Designing a Minibinder for a Cryobacterium Flavodoxin

The target is a flavodoxin from Cryobacterium, and the site mixes greasy, aromatic and charged side chains across helices and loops. A binder must shield the nonpolar patches from water without stranding the polar groups beside them. Every structure and binding effect described here is predicted by computation, not measured.

Target sequence: MDSFVRHIRKVEPVRVAVVCASHYGATRGIAERIAAELALAGLTVRVYDAAEPPHAEDVAGVDAFVIGSAVYMGHWLRDATTFVRRYQPTLLEHPVWLFSSGPLGTPATDAEATDILADTVPAEIIDFDSTVRPVGHRVFFGAIDPDSLSLAHRTIRRFPGAAEKIPAGDFRDWPQVEAWAREIARSLVKPAA

Starting binder, 63 residues: PTVEEKMNEVIDYTKERYDLTFEDGMTWYMMLDELEYEVGEENITDEHIRIFKKRFEDYLKNR

Predicted structure:
Amino acid sequence: MDSFVRHIRKVEPVRVAVVCASHYGATRGIAERIAAELALAGLTVRVYDAAEPPHAEDVAGVDAFVIGSAVYMGHWLRDATTFVRRYQPTLLEHPVWLFSSGPLGTPATDAEATDILADTVPAEIIDFDSTVRPVGHRVFFGAIDPDSLSLAHRTIRRFPGAAEKIPAGDFRDWPQVEAWAREIARSLVKPAA
Amino acid sequence: PTVEEKMNEVIDYTKERYDLTFEDGMTWYMMLDELEYEVGEENITDEHIRIFKKRFEDYLKNR
Repeated sequence: MDSFVRHIRKVEPVRVAVVCASHYGATRGIAERIAAELALAGLTVRVYDAAEPPHAEDVAGVDAFVIGSAVYMGHWLRDATTFVRRYQPTLLEHPVWLFSSGPLGTPATDAEATDILADTVPAEIIDFDSTVRPVGHRVFFGAIDPDSLSLAHRTIRRFPGAAEKIPAGDFRDWPQVEAWAREIARSLVKPAA
Repeated sequence: PTVEEKMNEVIDYTKERYDLTFEDGMTWYMMLDELEYEVGEENITDEHIRIFKKRFEDYLKNR
């Protein structure tokens, strides 16, 4: 009998929970693009709405978290902050990446885009830096679908200057989102130490 | 809970988190966004919007 058996060690797939809070879908779209990139890298990934977070049994098997929210007037949405605070003990035991989606419009230069993104750090991130100790936080441009404006957006357009401050359009930088997701994947898909 | 009851919840939530001004309409936009998210756009009438705005304005006057 052939006793030479190639024993291929199977490293269990790293499981990632991508959790997001989104009112109009732009941030959900970013979360889904991140999840797709992580899945292409061989990770097991599931996207959750922060309002319907993973159950306790699902959380027990999660190796890493990517958590994001739309940003309104300098703050994460309530569902996202509630999720982070509720699950803080678990999050502190695992690598966590945070992202935010808020800025709208088309910057004239890369330097201007960098300044806008740097200026859009939500207030909650300062607290999370100490309570969750994330690996990193990234801000991305958002989107407002001009063909499907929300009631809130339609109503605010009656105010002078509002359309300029809350422009409709898709300003998401998909290459930047994908590059960031690949950075996360490289951090998680390492040879066993 | 009724749409009108949710209005009070949104005002309470908003006053706890944000610098409440009516400047350039941004606070109003965010409050409408929160209400719309909570109850669904299809359940919000023009009369609800009028009532909601008045309640917020009354809150600002009395703080």

The binder has three helices. Its second lies across the site, with Tyr29 against the target's Ala152, His153, Ile156 and Ile166, and Asp33 hydrogen-bonded to the target's His23 and Tyr24. Each variant mutates the current lead, the best binder so far, and is compared with it.

Variant 1. We examine isoleucine 11 to valine, glutamate 23 to histidine and tyrosine 29 to phenylalanine. Predicted binding is diminished, and the starting design stays. Of these positions, only 29 has a steady hold on the target beforehand. The variant has no reliable docking arrangement, so contacts cannot show which mutation is responsible.

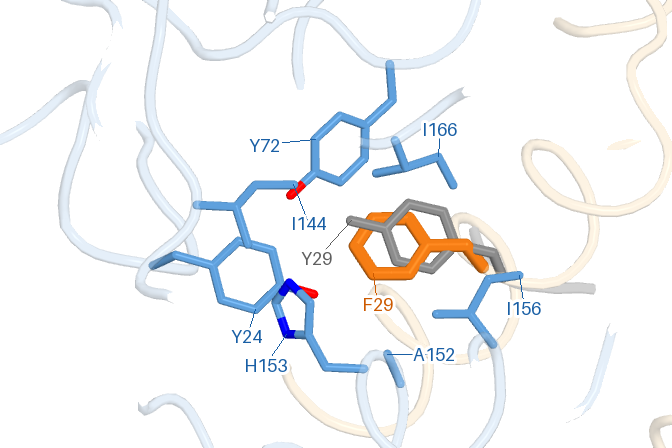
Tyrosine 29 to phenylalanine near the target's Ala152, His153 and Ile156, with the old side chain gray, the new one orange and target residues blue. Throughout, dashed lines are the polar contacts of just the one model drawn; the text follows the consensus of the predictions, so the two can differ.

Variant 2. Arginine 17 to lysine, glutamate 38 to aspartate and isoleucine 44 to phenylalanine are predicted to reduce affinity, and are dropped. In the lead, these positions pair with the target's Glu124, pair with its Arg78 and touch its Leu151, respectively. Keeping a charge while changing its reach may disturb a salt bridge, but the variant's placement is too uncertain to tell.

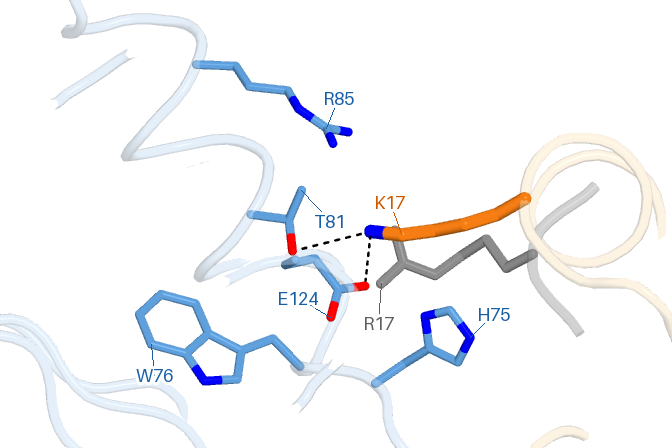
Arginine 17 to lysine, with the target's His75, Trp76, Arg85 and Glu124.

Variant 3. Under tyrosine 29 to glutamate and glutamate 38 to lysine, modelled binding is far worse, and the lead stands. No dependable pose emerges. Plausibly, a carboxylate is costly in the mostly nonpolar pocket that Tyr29 fills, while lysine turns attraction to the target's Arg78 into repulsion.

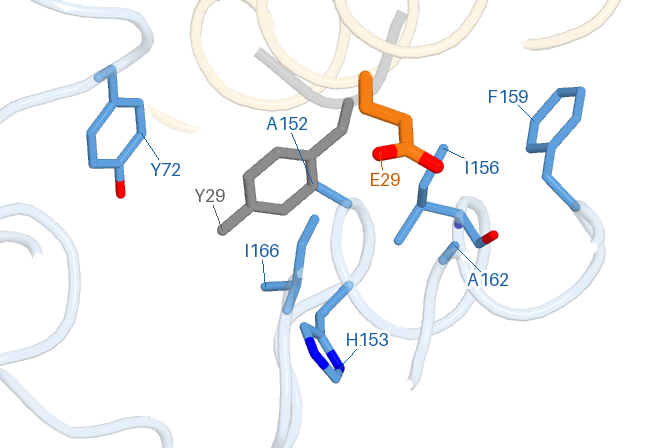
Tyrosine 29 to glutamate, overlaid on the earlier design's pose near the target's Ala152, Ile156 and Ile166.

Variant 4. With arginine 17 to asparagine, threonine 27 to glutamate and tyrosine 37 to threonine, the binder is predicted to bind more tightly, and becomes the current lead. The pose shifts. Asn17 gives up arginine's links to the target's His75, Trp76 and Glu124, Thr37 only grazes the target's His23, and Glu27 hydrogen-bonds to its Tyr72. The binder's Tyr13 and Tyr18 lose their packing, while its Glu4 now meets the target's Leu151 and forms a salt bridge with Arg154. The gain may come from this reseating as a whole.

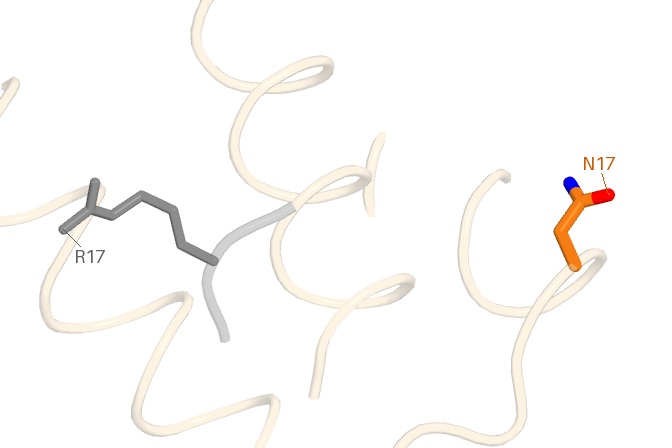
Arginine 17 to asparagine, with the old binder overlaid on the new pose and no target residue near enough to draw.

Variant 5. Carrying methionine 7 to phenylalanine and methionine 26 to valine, the binder is expected to attach about as firmly, so the lead is retained. Phe7 rests on the target's Leu151, which methionine only brushes, and Val26 trades the target's Ile166 for Met73. Some neighboring packing disappears, so gains and losses may cancel.

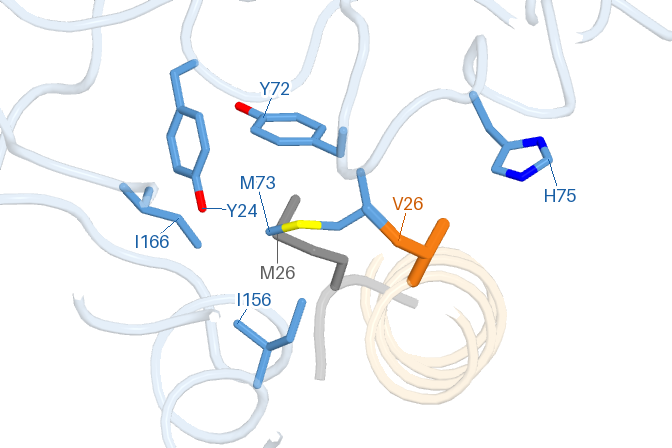
Methionine 26 to valine, with the target's Tyr72, Met73 and Ile166.

Variant 6. After glutamate 4 to tryptophan, threonine 21 to leucine and phenylalanine 56 to leucine, the binder shows a large predicted loss in affinity, and the variant is discarded. It cannot be placed with confidence. Tryptophan cannot replace the salt bridge to the target's Arg154, and Leu56 removes a ring that lies against the target's Phe159. Either could matter, while Thr21 has little contact to lose.

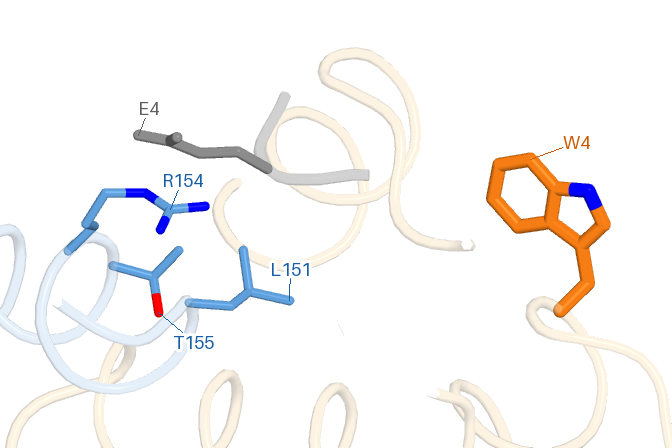
Glutamate 4 to tryptophan, overlaid on the earlier design's pose beside the target's Leu151, Arg154 and Thr155.

Variant 7. Here we examine tyrosine 29 to phenylalanine and threonine 37 to tyrosine. Predicted binding is greatly enhanced, making this the current lead. Phe29 keeps the target's Ala152, His153 and Ile156, and meets Tyr72 in place of Tyr24, Ile144 and Ile166. The restored Tyr37 leans on the target's His23, and the binder's Asp33 gains a hydrogen bond to the target's Tyr24. Shedding a hydroxyl may make the ring at 29 easier to bury. Yet the same mutation appears in variant 1, so its value probably depends on the pose or the accompanying changes.

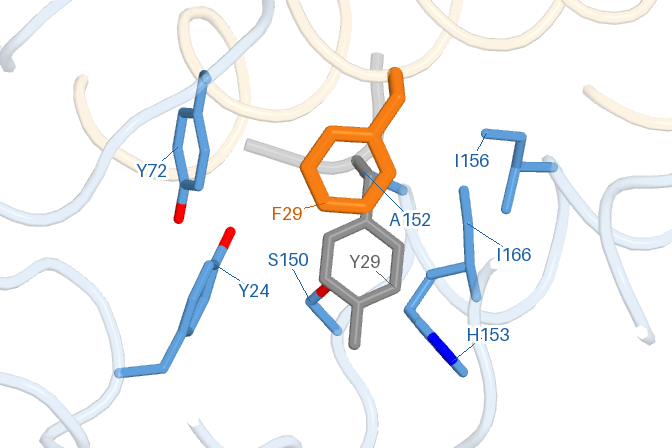
Tyrosine 29 to phenylalanine, with the target's Tyr24, Tyr72, Ala152, His153 and Ile156.

Variant 8. Leucine 20 to histidine, phenylalanine 29 to tyrosine and phenylalanine 56 to tyrosine are predicted to reduce affinity sharply, and are not kept. Positions 20 and 56 both lose the target's Phe159, and Tyr29 exchanges the target's Tyr72 for Ile166. The pose moves, recovering some starting contacts but breaking Glu4's bridge to the target's Arg154. All three mutations add polarity, which probably suits these nonpolar surfaces poorly.

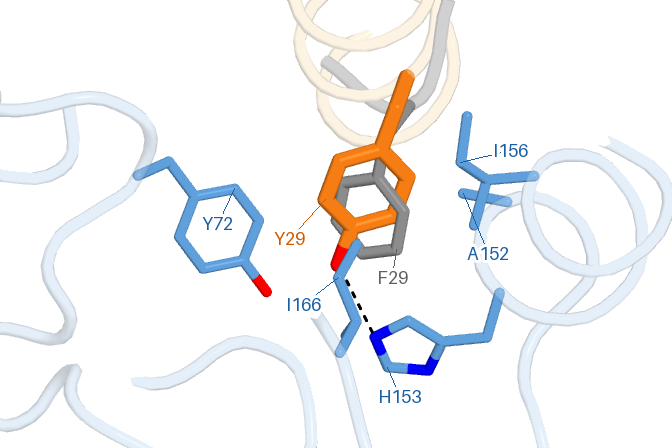
Phenylalanine 29 to tyrosine, with the target's Tyr72, Ala152, His153, Ile156 and Ile166.

Variant 9. Under glutamate 4 to tryptophan and aspartate 33 to phenylalanine, computed binding is worse, and the lead holds. Trp4 spreads over the target's Leu151, Arg154 and Thr155 but forfeits the salt bridge. Phe33 touches the target's His23, Tyr72 and Leu77 but cannot make aspartate's hydrogen bonds to His23 and Tyr24. Extra packing apparently does not repay the lost polar pairings.

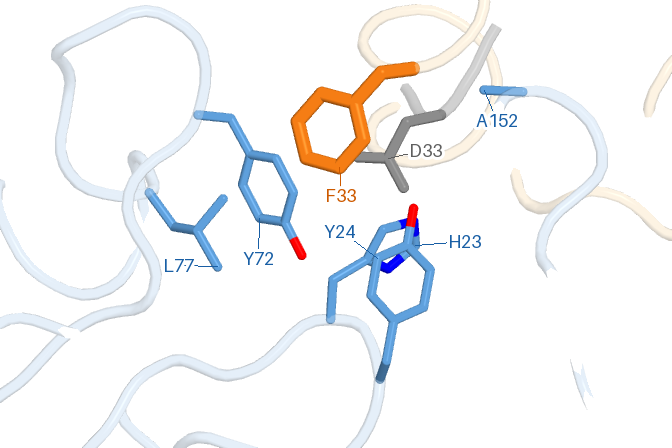
Aspartate 33 to phenylalanine, with the target's His23, Tyr24, Tyr72 and Leu77.

Variant 10. With leucine 20 to methionine and tyrosine 37 to leucine, the binder is predicted to bind more loosely, and neither is adopted. Position 20 still touches the target's Phe159, and 37 its His23, so the contacts do not explain the loss. A flat ring may simply fit against histidine better than leucine does.

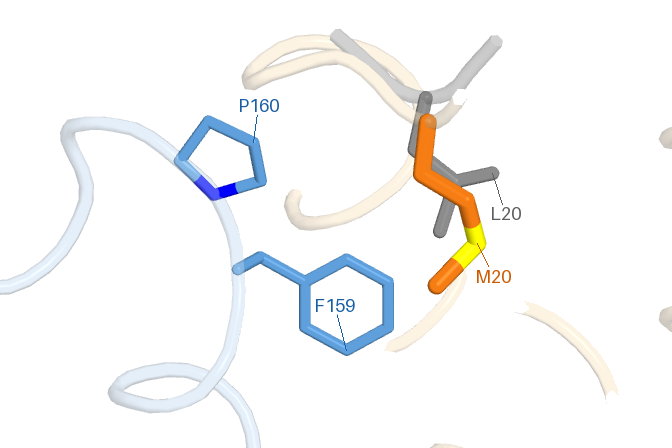
Leucine 20 to methionine, beside the target's Phe159 and Pro160.

Variant 11. Carrying phenylalanine 22 to valine and glutamate 36 to tyrosine, the binder is expected to attach less firmly, leaving the lead unchanged. Val22 keeps the target's Gly161, Ala162 and Lys165 but no longer reaches Ile166. Glu36 lies against the target's Ser150 and Leu151 and hydrogen-bonds to the backbone of Leu151 and Ala152, whereas Tyr36 finds no lasting partner. Both positions lose contact, and either may contribute.

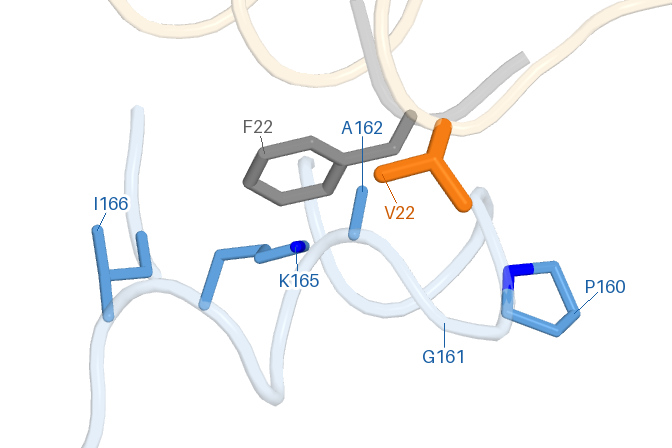
Phenylalanine 22 to valine, with the target's Gly161, Ala162, Lys165 and Ile166.

Variant 12. After leucine 32 to methionine and aspartate 33 to proline, the binder shows a predicted loss in affinity, and both are set aside. Met32 covers the target's Leu151 and Ala152 as leucine does. Pro33 touches the target's His23 but loses the hydrogen bonds to it and Tyr24. Proline also tends to disrupt helices, making it the likelier cause.

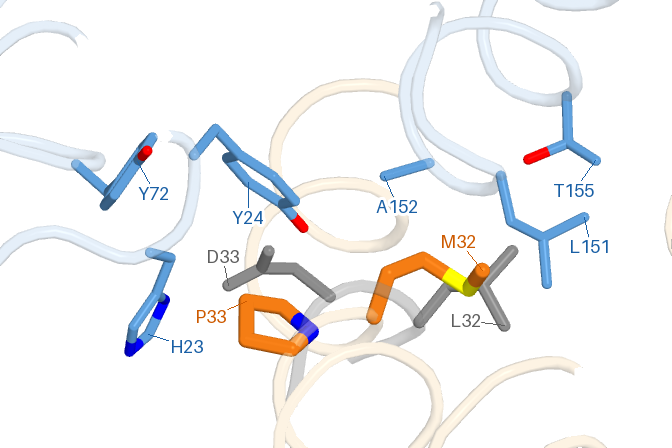
Leucine 32 to methionine and aspartate 33 to proline, near the target's His23, Tyr24, Leu151 and Ala152.

Variant 13. We examine valine 3 to isoleucine, asparagine 8 to arginine and phenylalanine 29 to isoleucine. Predicted binding is greatly diminished, and the lead remains. Ile3 settles on the target's Leu151. Arg8 reaches the backbone of the target's Arg154, but puts a positive charge beside Arg158, to which Asn8 hydrogen-bonds. Ile29 keeps phenylalanine's neighbors, though the binder's Asp33 loses its hydrogen bond to the target's His23. Repulsion and a less well filled pocket are both plausible causes.

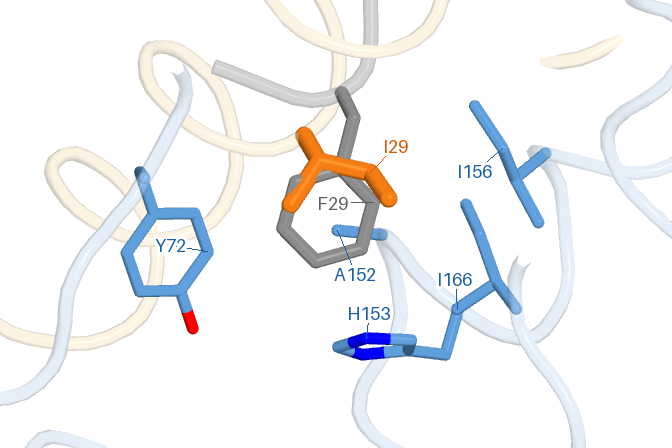
Phenylalanine 29 to isoleucine, with the target's Tyr72, Ala152, His153 and Ile156.

Variant 14. Glutamate 27 to valine and tyrosine 37 to glutamate are predicted to reduce affinity, and are not carried forward. Glu27 has no steady partner in this lead, and Val27 merely skims the target's Met73. Glu37 keeps contact with the target's His23 and adds a hydrogen bond, but sits near its Asp79. Repulsion between the carboxylates may outweigh that bond.

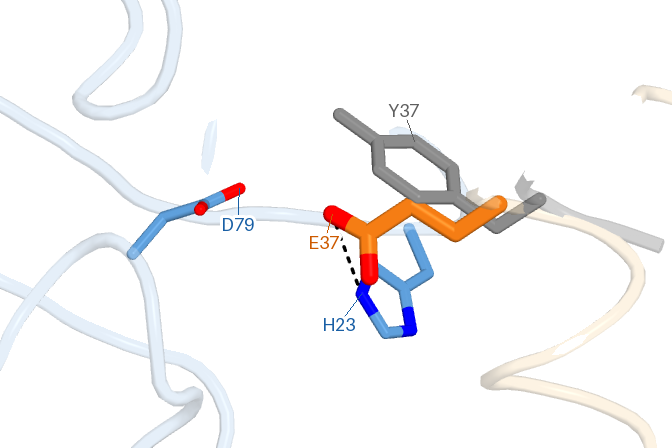
Tyrosine 37 to glutamate, with the target's His23 and Asp79.

Variant 15. Under isoleucine 11 to valine and glutamate 36 to leucine, predicted binding is better, and both are kept. Val11 releases the target's Thr155 but stays on Arg158 and Phe159. Leu36 trades glutamate's backbone hydrogen bonds for nonpolar packing on the target's Leu151 and Ala152, perhaps avoiding the cost of stripping water from a charge. The binder's Asn8 also engages the target's Arg158 more fully, and its Leu20 reaches the target's Pro160. Neither mutation can be credited alone.

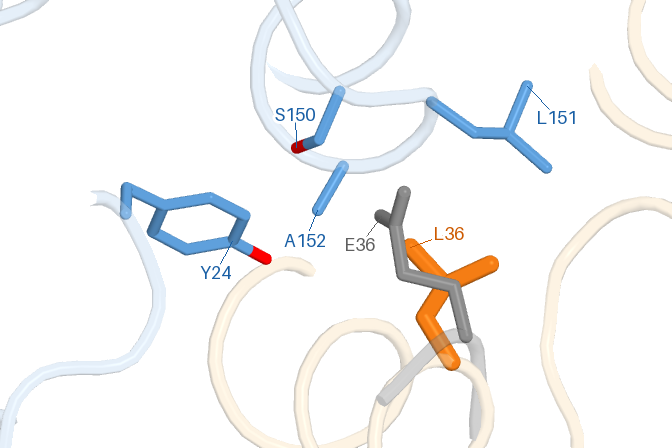
Glutamate 36 to leucine, with the target's Ser150, Leu151 and Ala152.

Variant 15 is the best design overall, with a confidently modelled interface and far better predicted binding than the start. It differs from the start by Val11, Asn17, Glu27, Phe29 and Leu36.

Final binder: PTVEEKMNEVVDYTKENYDLTFEDGMEWFMMLDELLYEVGEENITDEHIRIFKKRFEDYLKNR

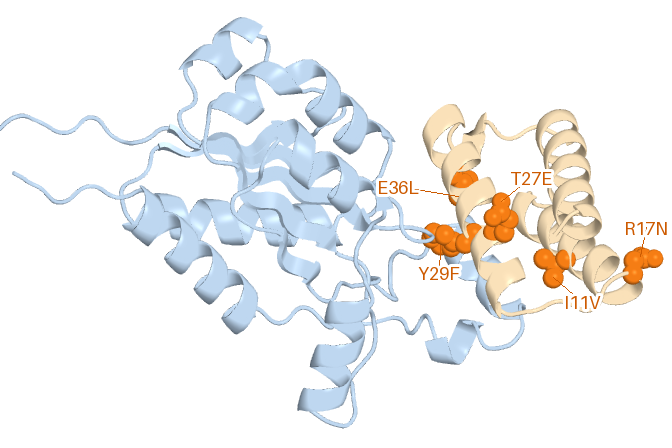
The final complex, with the target pale blue, the binder pale orange and side chains that differ from the start as orange spheres.

What does this target want? Mutations always come in groups here, so preferences at single positions are inferences. The predictions favor a nonpolar center: the binder's Phe29 against the target's Tyr72, Ala152, His153 and Ile156, and its Leu32 and Leu36 on the target's Leu151 and Ala152. The binder's Val11, Leu20, Trp28 and Phe56 surround the target's Phe159, while the large ring of its Phe22 reaches the target's Ile166.

Around this center, the predictions favor matched polar groups. The binder's Asp33 hydrogen-bonds to the target's His23 and Tyr24, and its Tyr37 lies on His23 while hydrogen-bonding to the target's Asp79. Its acidic Glu4 and Glu41 pair with the target's Arg154, and its Asp12 and neutral Asn8 engage the target's Arg158.

The predictions argue against a charged or smaller side chain at binder position 29, added polarity at 20 and 56, and a bulky ring at 36. They also discourage trading the acids at 4 and 33 for nonpolar groups, or placing like charges beside the target's Arg158 and Asp79.